The target was a SIMPL domain-containing protein from Bdellovibrionales.

Target sequence: MKKTIAALILTFATCIAHADDRLIIVSGSAEKGLDPNMVIMNVEVWSKATTAKQAQQLAATQYKQVKKTFDDFKIKKEDIQTDNYSLNPEYIYDQKTQQNKMVGFRVVNNVLVTFRNVADAGNFLDALVVEKKGTDSGVNVNNINWDSDQRQRVETAALADAVHSAKAKAEEIAKAAGVKIKNVARISHGASAIRPPMPMNRGFAMKAMAAGDSAPTELSGGQIKVRVEVTAEYEIN

Starting nanobody, numbered sequentially: QVQLVESGGGLVQPGRSLRLSCAASGYDISHAFVAWYRQAPGKQRELVASILGRRFTQYADSVKGRFTISRDNGKNTVYLQMNSLKPEDTAVYYCNVVLPNYWGQGTQVTVSS

Backbone model:
Amino acid sequence: MKKTIAALILTFATCIAHADDRLIIVSGSAEKGLDPNMVIMNVEVWSKATTAKQAQQLAATQYKQVKKTFDDFKIKKEDIQTDNYSLNPEYIYDQKTQQNKMVGFRVVNNVLVTFRNVADAGNFLDALVVEKKGTDSGVNVNNINWDSDQRQRVETAALADAVHSAKAKAEEIAKAAGVKIKNVARISHGASAIRPPMPMNRGFAMKAMAAGDSAPTELSGGQIKVRVEVTAEYEIN
Amino acid sequence: QVQLVESGGGLVQPGRSLRLSCAASGYDISHAFVAWYRQAPGKQRELVASILGRRFTQYADSVKGRFTISRDNGKNTVYLQMNSLKPEDTAVYYCNVVLPNYWGQGTQVTVSS
Repeated sequence: MKKTIAALILTFATCIAHADDRLIIVSGSAEKGLDPNMVIMNVEVWSKATTAKQAQQLAATQYKQVKKTFDDFKIKKEDIQTDNYSLNPEYIYDQKTQQNKMVGFRVVNNVLVTFRNVADAGNFLDALVVEKKGTDSGVNVNNINWDSDQRQRVETAALADAVHSAKAKAEEIAKAAGVKIKNVARISHGASAIRPPMPMNRGFAMKAMAAGDSAPTELSGGQIKVRVEVTAEYEIN
Repeated sequence: QVQLVESGGGLVQPGRSLRLSCAASGYDISHAFVAWYRQAPGKQRELVASILGRRFTQYADSVKGRFTISRDNGKNTVYLQMNSLKPEDTAVYYCNVVLPNYWGQGTQVTVSS
């Protein structure tokens, strides 16, 4: 019999008369543009030869020229990072034997370069990648990506604007509904902060370039677009 | 004063060609990052092609194989060769130096029977 009193308490546990749970739920967003002030490049130094030692020597000689170009453009040591270095047998398909035939060795040295004098990037790339014919070594530039060291600061500023946008929406809704905003119940962000800039790399394909080159990362109207969104919940009354 | 002047637009029949020019003054665009954009009526401005330095080019899928971007640094000019033109290529075409962000005033291209 006393357990029926517990069921009565459970019946009131729903607290259907929750006037304090009255909320206006809105989203706010902001977008800021910023100019790129750096470009990140994958510089591939490659060579091939009949022996591994010869291939490595050719690659070292080629990298010495690349390093001279880095020095000429005053690229700091911290802006140069070796990504990987590989030495592998190289094969061609032999139609007569219908088998792969080892013809030598190939070295690939990938270097990640951050270039900060962005207005001069075209000169750097032209000096780095010289048109060549009939050579057993070379330089390719892959993955040209524009960026800014101000990205996080701009993201932080955009969050403030997104919150102001959400508050403005909540105030308009409250006014139209004849209620008053009491306080902020919840603010969350995160979910929209990870969206990449859209969409230019989707619409571009490589035109005849030096072997192994890739298209630059596209800019929206010449700027990096930083977009953020927040969700805010306001108690009313 | 930096000025970009586009030229070479006009009215052409489908399947014909045009060559657009972007001549720069007050700024040396040799080796610069230069792009062509277009904007059709009622649509967003879209990137058509870009060139960085002498040889690093990009193209929109819709123009790949038909359009070619090039430069003549002796004339401080970038070109867009537009072959096999289609009605959907009808737009105002703008030249853009990406860094610093300079724009021309545009040239009209109309492809119609």

All structures and changes in binding were predicted computationally, and none was measured in the laboratory.

## Trial 1

H31Y, F33Y and L52Y altered the starting nanobody, the first parent. H31 in CDR1 had hydrogen-bonded to target D126, F33 had rested on target W146, and L52 in CDR2 had met helical target residues G122 and L125. Together they greatly impaired predicted binding. No reliable complex emerged, possibly because the larger rings crowded the helix.

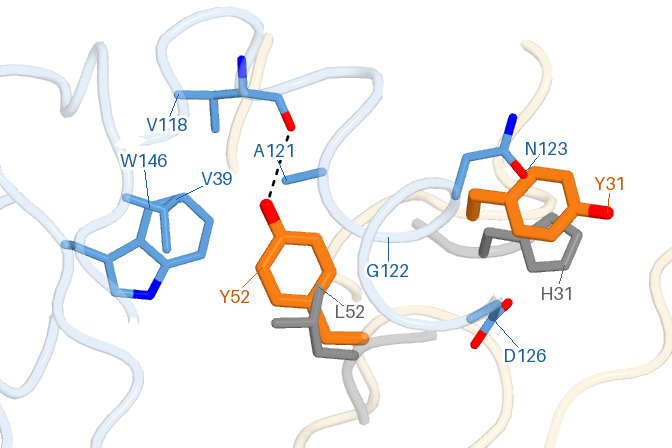
L52Y and H31Y near target G122 and D126, with old side chains gray, new ones orange and target residues blue. In every panel, a dashed line is a polar contact in that particular model; the text follows the consensus of the predictions, so the two can differ.

## Trial 2

L52I, R55N and T57N all lay in CDR2. L52 had contacted the target helix, R55 had grazed target V129 and E131, and T57 had lacked a steady partner. The prediction was sharply reduced binding. The nanobody could not be placed reliably; isoleucine's earlier branching may have fitted the helix poorly.

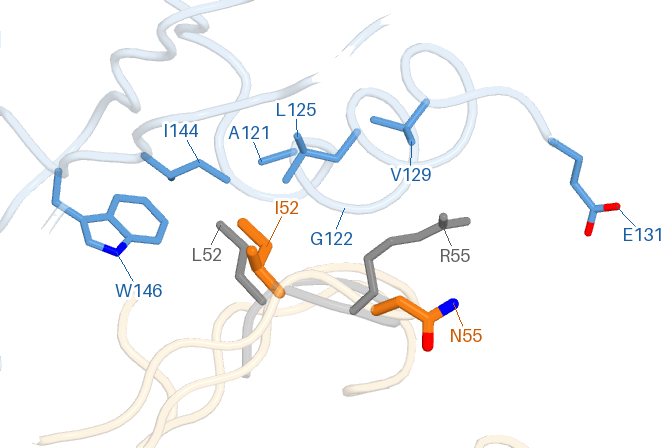
L52I and R55N near target L125, V129 and E131.

## Trial 3

F33Q, T57R and Q58F replaced the ring against target W146, a residue without steady contacts, and the glutamine against target A215. Their predicted effect was to reduce binding. Q33 hydrogen-bonded to W146, R57 brushed target S214 and F58 reached target P216, but the nanobody shifted and H31 left target G122. The new contacts apparently did not compensate for losing aromatic and helix packing.

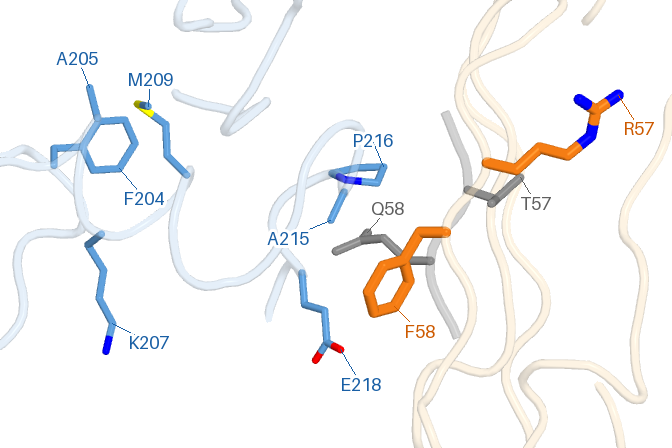
Q58F and T57R near target A215 and P216.

## Trial 4

L52F, Y59M and L99Y changed the helix-facing leucine, a noncontacting CDR2 tyrosine, and the CDR3 leucine against target P36, V118 and W146. Afterwards, predicted affinity was lower. F52 only skimmed target L125 and I144, M59 remained unengaged, and Y99 lay against target N37 and V118. H31 lost its hydrogen bond to target D126, suggesting that the rings had displaced the nanobody.

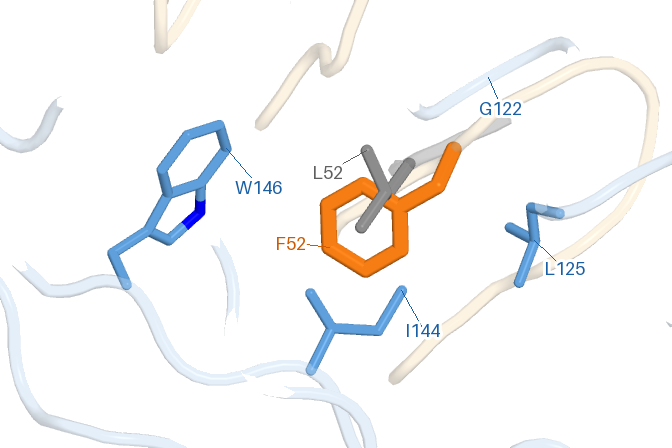
L52F near target G122, L125 and I144.

## Trial 5

F33N, L52Y and R55S replaced residues that had touched target W146, the helix and, lightly, V129. They severely weakened predicted binding. No dependable binding mode remained, plausibly because two hydrophobic contacts were disturbed at once.

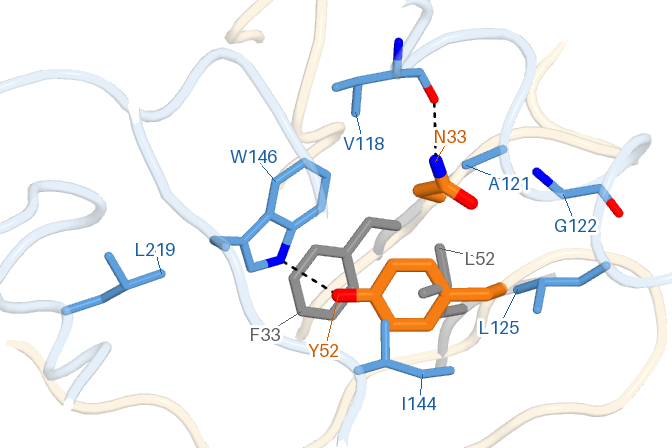
L52Y and F33N near target L125 and W146.

## Trial 6

F33Y, R54K and N96H were tested next. F33 had rested on target W146, R54 had bonded to target D126 through its backbone, and N96 in CDR3 had lacked steady contact. Predicted binding improved, and this design became the parent. Y33 kept W146 and added target P216, K54 preserved the backbone bond, and H96 met target G221. The added loop contacts may have helped, and F33Y alone now seemed unlikely to explain trial 1.

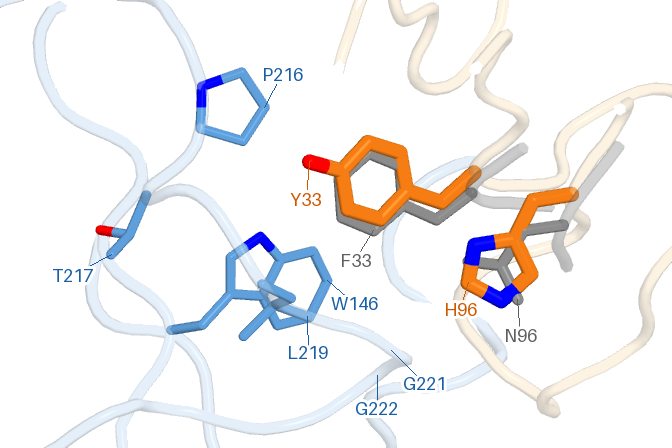
F33Y and N96H near target W146, P216 and G221.

## Trial 7

A32K and Q58R introduced positive charges, while H96N restored the original asparagine. A32 had been unengaged, Q58 had touched target A215, and H96 had touched target G221. The combination improved predicted binding and was carried forward. K32 hydrogen-bonded to the backbone of target A119, and R58 formed a salt bridge with target E218. These polar contacts may have outweighed N96's slighter contact and the loss of packing on target P216.

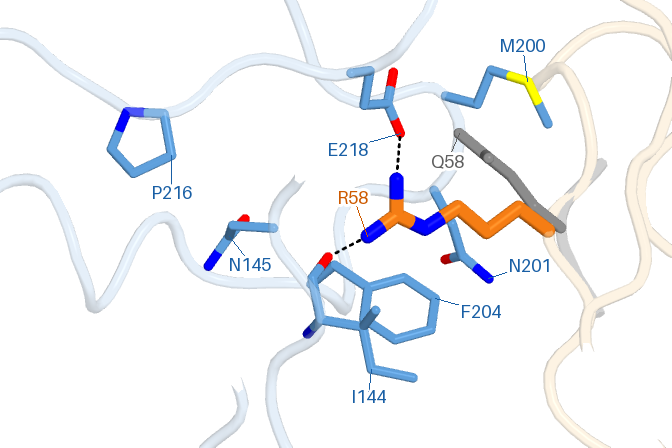
Q58R near target P216 and E218.

## Trial 8

L52E and R58N removed the leucine against target A121, G122 and L125 and the arginine paired with target E218. The model indicated much weaker binding and gave no trustworthy complex. A carboxylate probably suited the nonpolar patch poorly, and asparagine could not maintain the salt bridge.

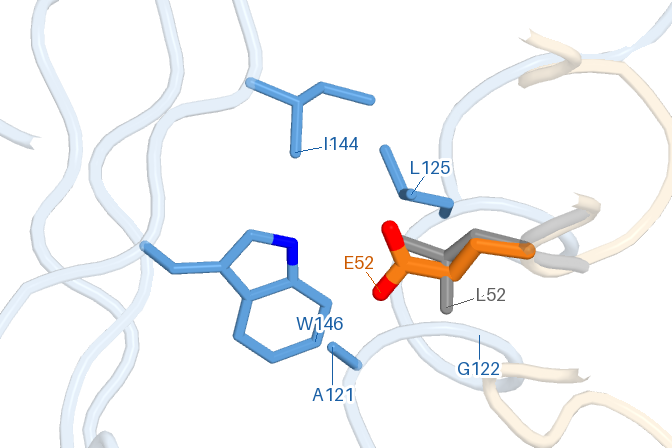
L52E, overlaid on the parent's pose, near target A121, G122 and L125.

## Trial 9

L52P, G53R and K54R altered the stretch along the target helix, where L52 had packed, G53 had skimmed G122 and D126, and K54 had bonded to D126. Their predicted effect was a large loss of binding. Placement became uncertain. Arginine had been tolerated at 54, so proline's rigidity or bulk at 53 was the likelier cause.

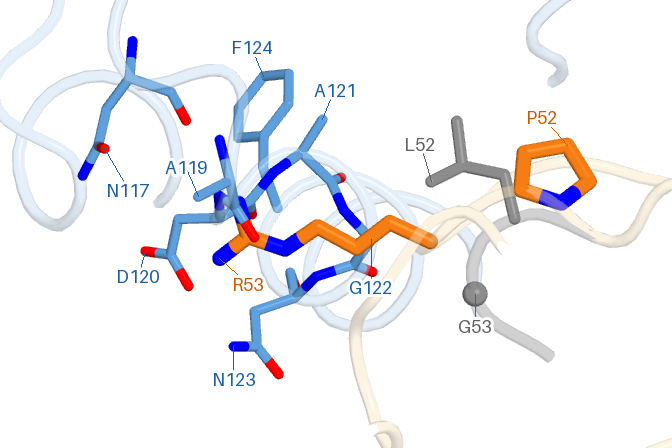
L52P and G53R, overlaid on the parent's pose, near target G122 and N123.

## Trial 10

L52G, F56H and N96F replaced the helix-facing leucine, the CDR2 ring against target L125, V141 and I144, and an asparagine grazing target G221. Expected affinity was then far lower. No convincing complex formed, probably because glycine and histidine stripped hydrophobic surface from the interface.

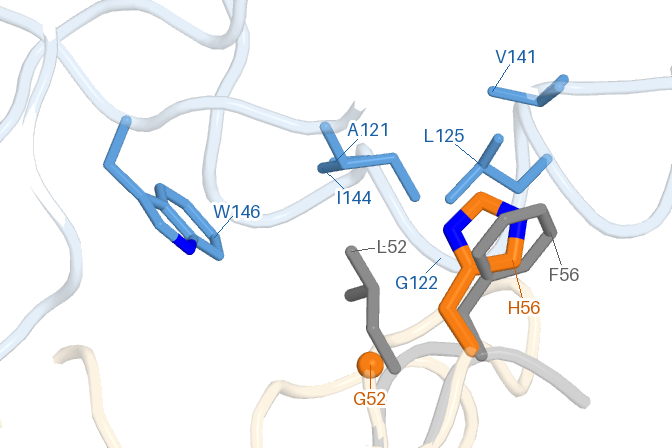
F56H and L52G, overlaid on the parent's pose, near target L125, V141 and I144.

## Trial 11

R55F and P100K replaced an arginine that had contacted target V129 and paired with target E131, and a noncontacting CDR3 proline. They strengthened predicted binding, giving a new parent. F55 lay across target V129, V130 and E131, while K100 had no steady partner. As the nanobody shifted, Y33 regained target P216 and H31 bonded to target N123. Covering the valines may have been worth more than the salt bridge, although R55F was not tested alone.

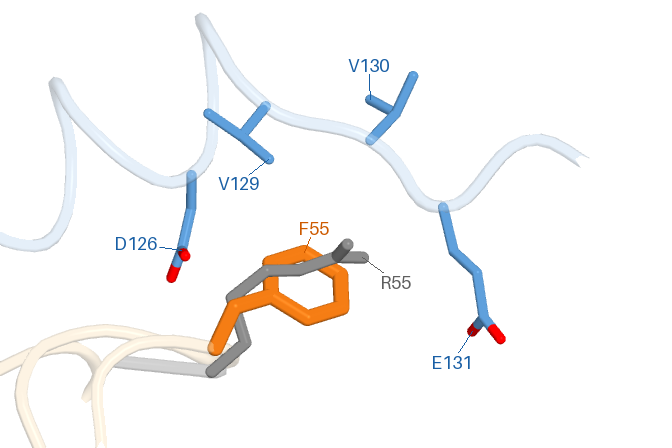
R55F near target V129, V130 and E131.

## Trial 12

Y33I, S50I and F56L introduced aliphatic side chains. Y33 had touched target W146 and P216, S50 had been unengaged, and F56 had spanned target L125, V129, V141, I144 and S214. Predicted binding deteriorated markedly. I33 and I50 both met W146, but I33 lost P216, L56 lost I144 and S214, and H31 lost its bond to target D126. The smaller replacements for the rings seemed unable to preserve the fit.

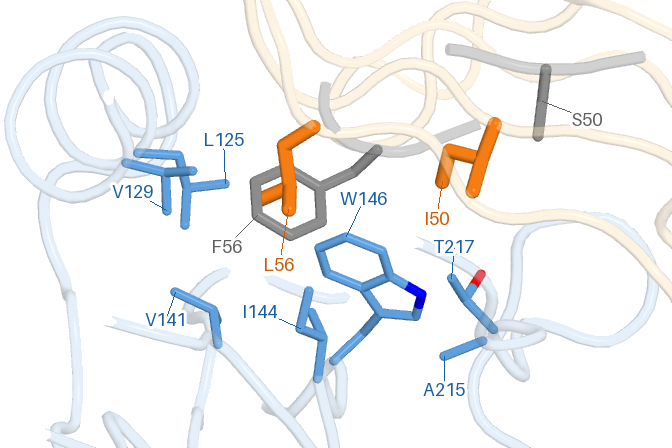
F56L and S50I near target L125, V141 and W146.

## Trial 13

F56Y and L99Q added polarity where F56 had occupied the target's hydrophobic patch and L99 had met target V118 and W146. The pair greatly impaired predicted binding. Y56 retained only target I144, while Q99 hydrogen-bonded to the V118 backbone but left W146. Both sites appeared to prefer nonpolar groups.

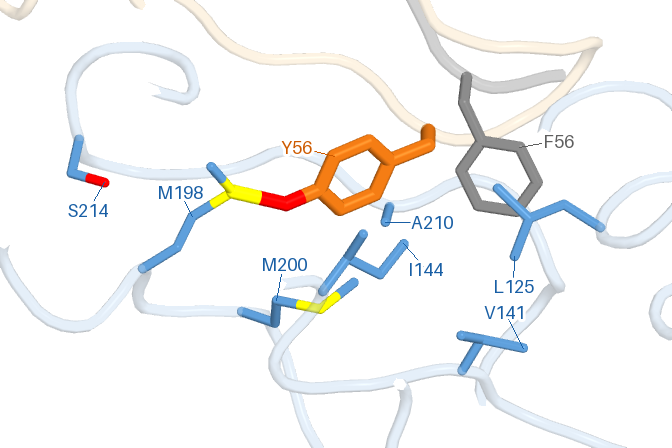
F56Y near target L125, V141 and I144.

## Trial 14

Y33G and F56I removed the rings against target W146 and the patch around target V141. The prediction was far weaker binding. No reliable arrangement was found, consistent with a need for broad aromatic contact at one or both positions.

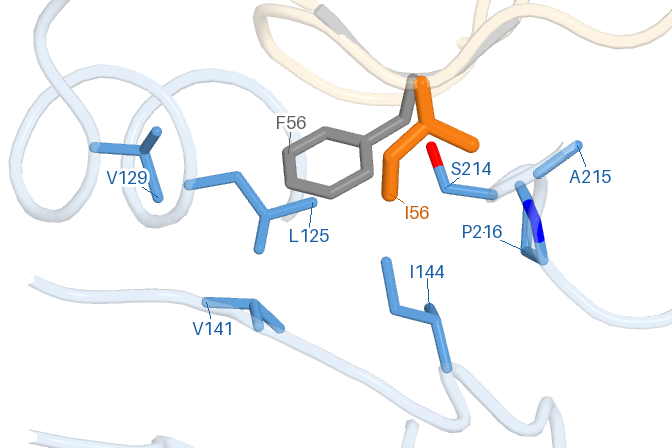
F56I, overlaid on the parent's pose, near target L125, V141 and I144.

## Trial 15

G53H, F56L and T57V changed the glycine beside the target helix, the ring on the hydrophobic patch, and a threonine brushing target G212, D213 and A215. Their computed effect was to reduce binding sharply. The nanobody had no dependable placement; histidine may have crowded the helix while leucine underfilled the patch.

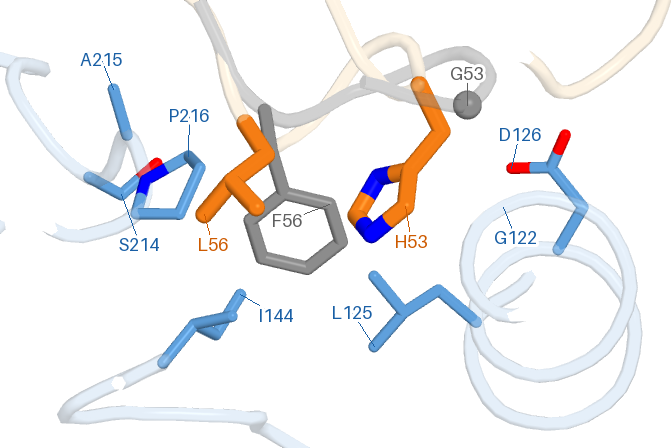
F56L and G53H, overlaid on the parent's pose, near target L125, D126 and I144.

## Trial 16

L52I, G53T and N101Y were combined. L52 had touched target G122, L125, W146 and P216, G53 had skimmed the helix, and N101 in CDR3 had met target G221. Predicted affinity was much lower afterwards. The complex was uncertain, perhaps because adjacent beta-branched residues fitted poorly against the helix.

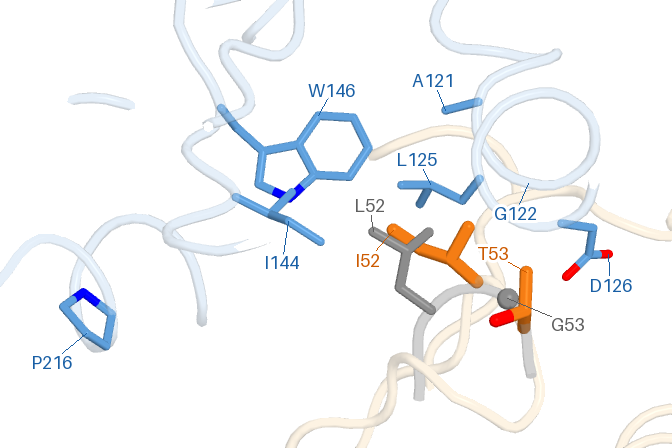
L52I and G53T near target G122, L125 and D126.

## Trial 17

K32R, K54N and L99Y replaced residues contacting target A119, D126, and V118 with W146, respectively. They severely weakened predicted binding. Without a reliable complex the cause remained unclear, although L99Y had also accompanied the decline in trial 4.

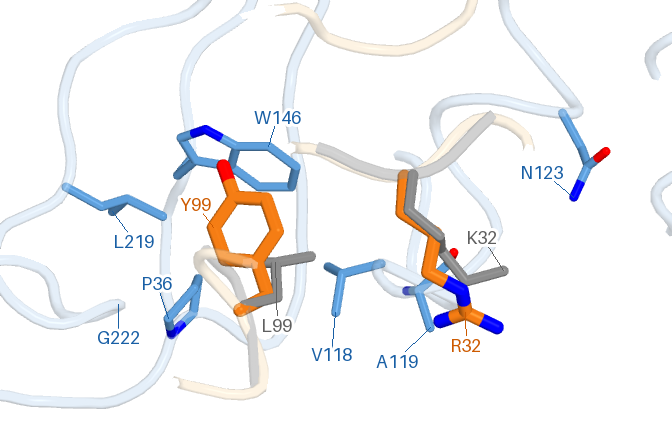
L99Y and K32R, overlaid on the parent's pose, near target V118, A119 and W146.

## What the predictions favored

The best design came from trial 11 and carried A32K, F33Y, R54K, R55F, Q58R and P100K. Its interface was modelled confidently, and its predicted binding far exceeded that of the starting nanobody.

Final sequence: QVQLVESGGGLVQPGRSLRLSCAASGYDISHKYVAWYRQAPGKQRELVASILGKFFTRYADSVKGRFTISRDNGKNTVYLQMNSLKPEDTAVYYCNVVLKNYWGQGTQVTVSS

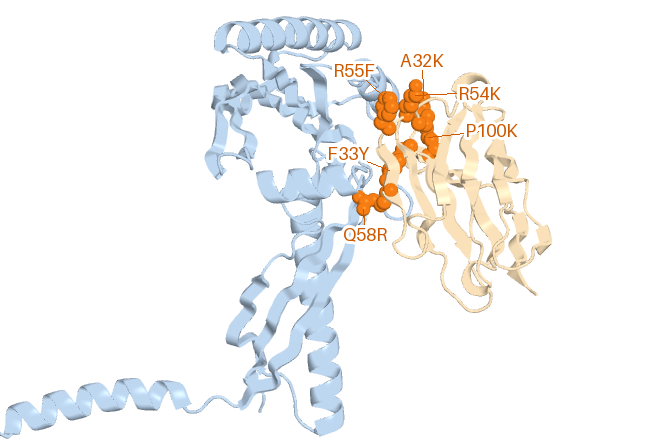
The final complex, with the target pale blue, the binder pale orange and side chains differing from the start as orange spheres.

Because replacements always came in groups, the preferences at individual positions remained inferences. The predictions favored a hydrophobic core: binder L52 against target G122 and L125, F56 against L125, V129, V141 and I144, and L99 against V118 and W146. They also favored aromatic rings at binder position 33, over target W146, and at 55, over V129 and V130.

Around this core, the preferred design held target N123 and D126 through binder H31 and the backbone at 54, where lysine or arginine was tolerated. Binder K32 rested on target A119, and R58 finally bonded to the backbone of target A215 and P216, so its earlier salt bridge appeared dispensable.

The predictions argued against giving binder G53 a side chain, removing the ring at 33, or changing the size, shape or polarity of L52, F56 and L99. Every such design fared worse, even when the replacement was chemically conservative.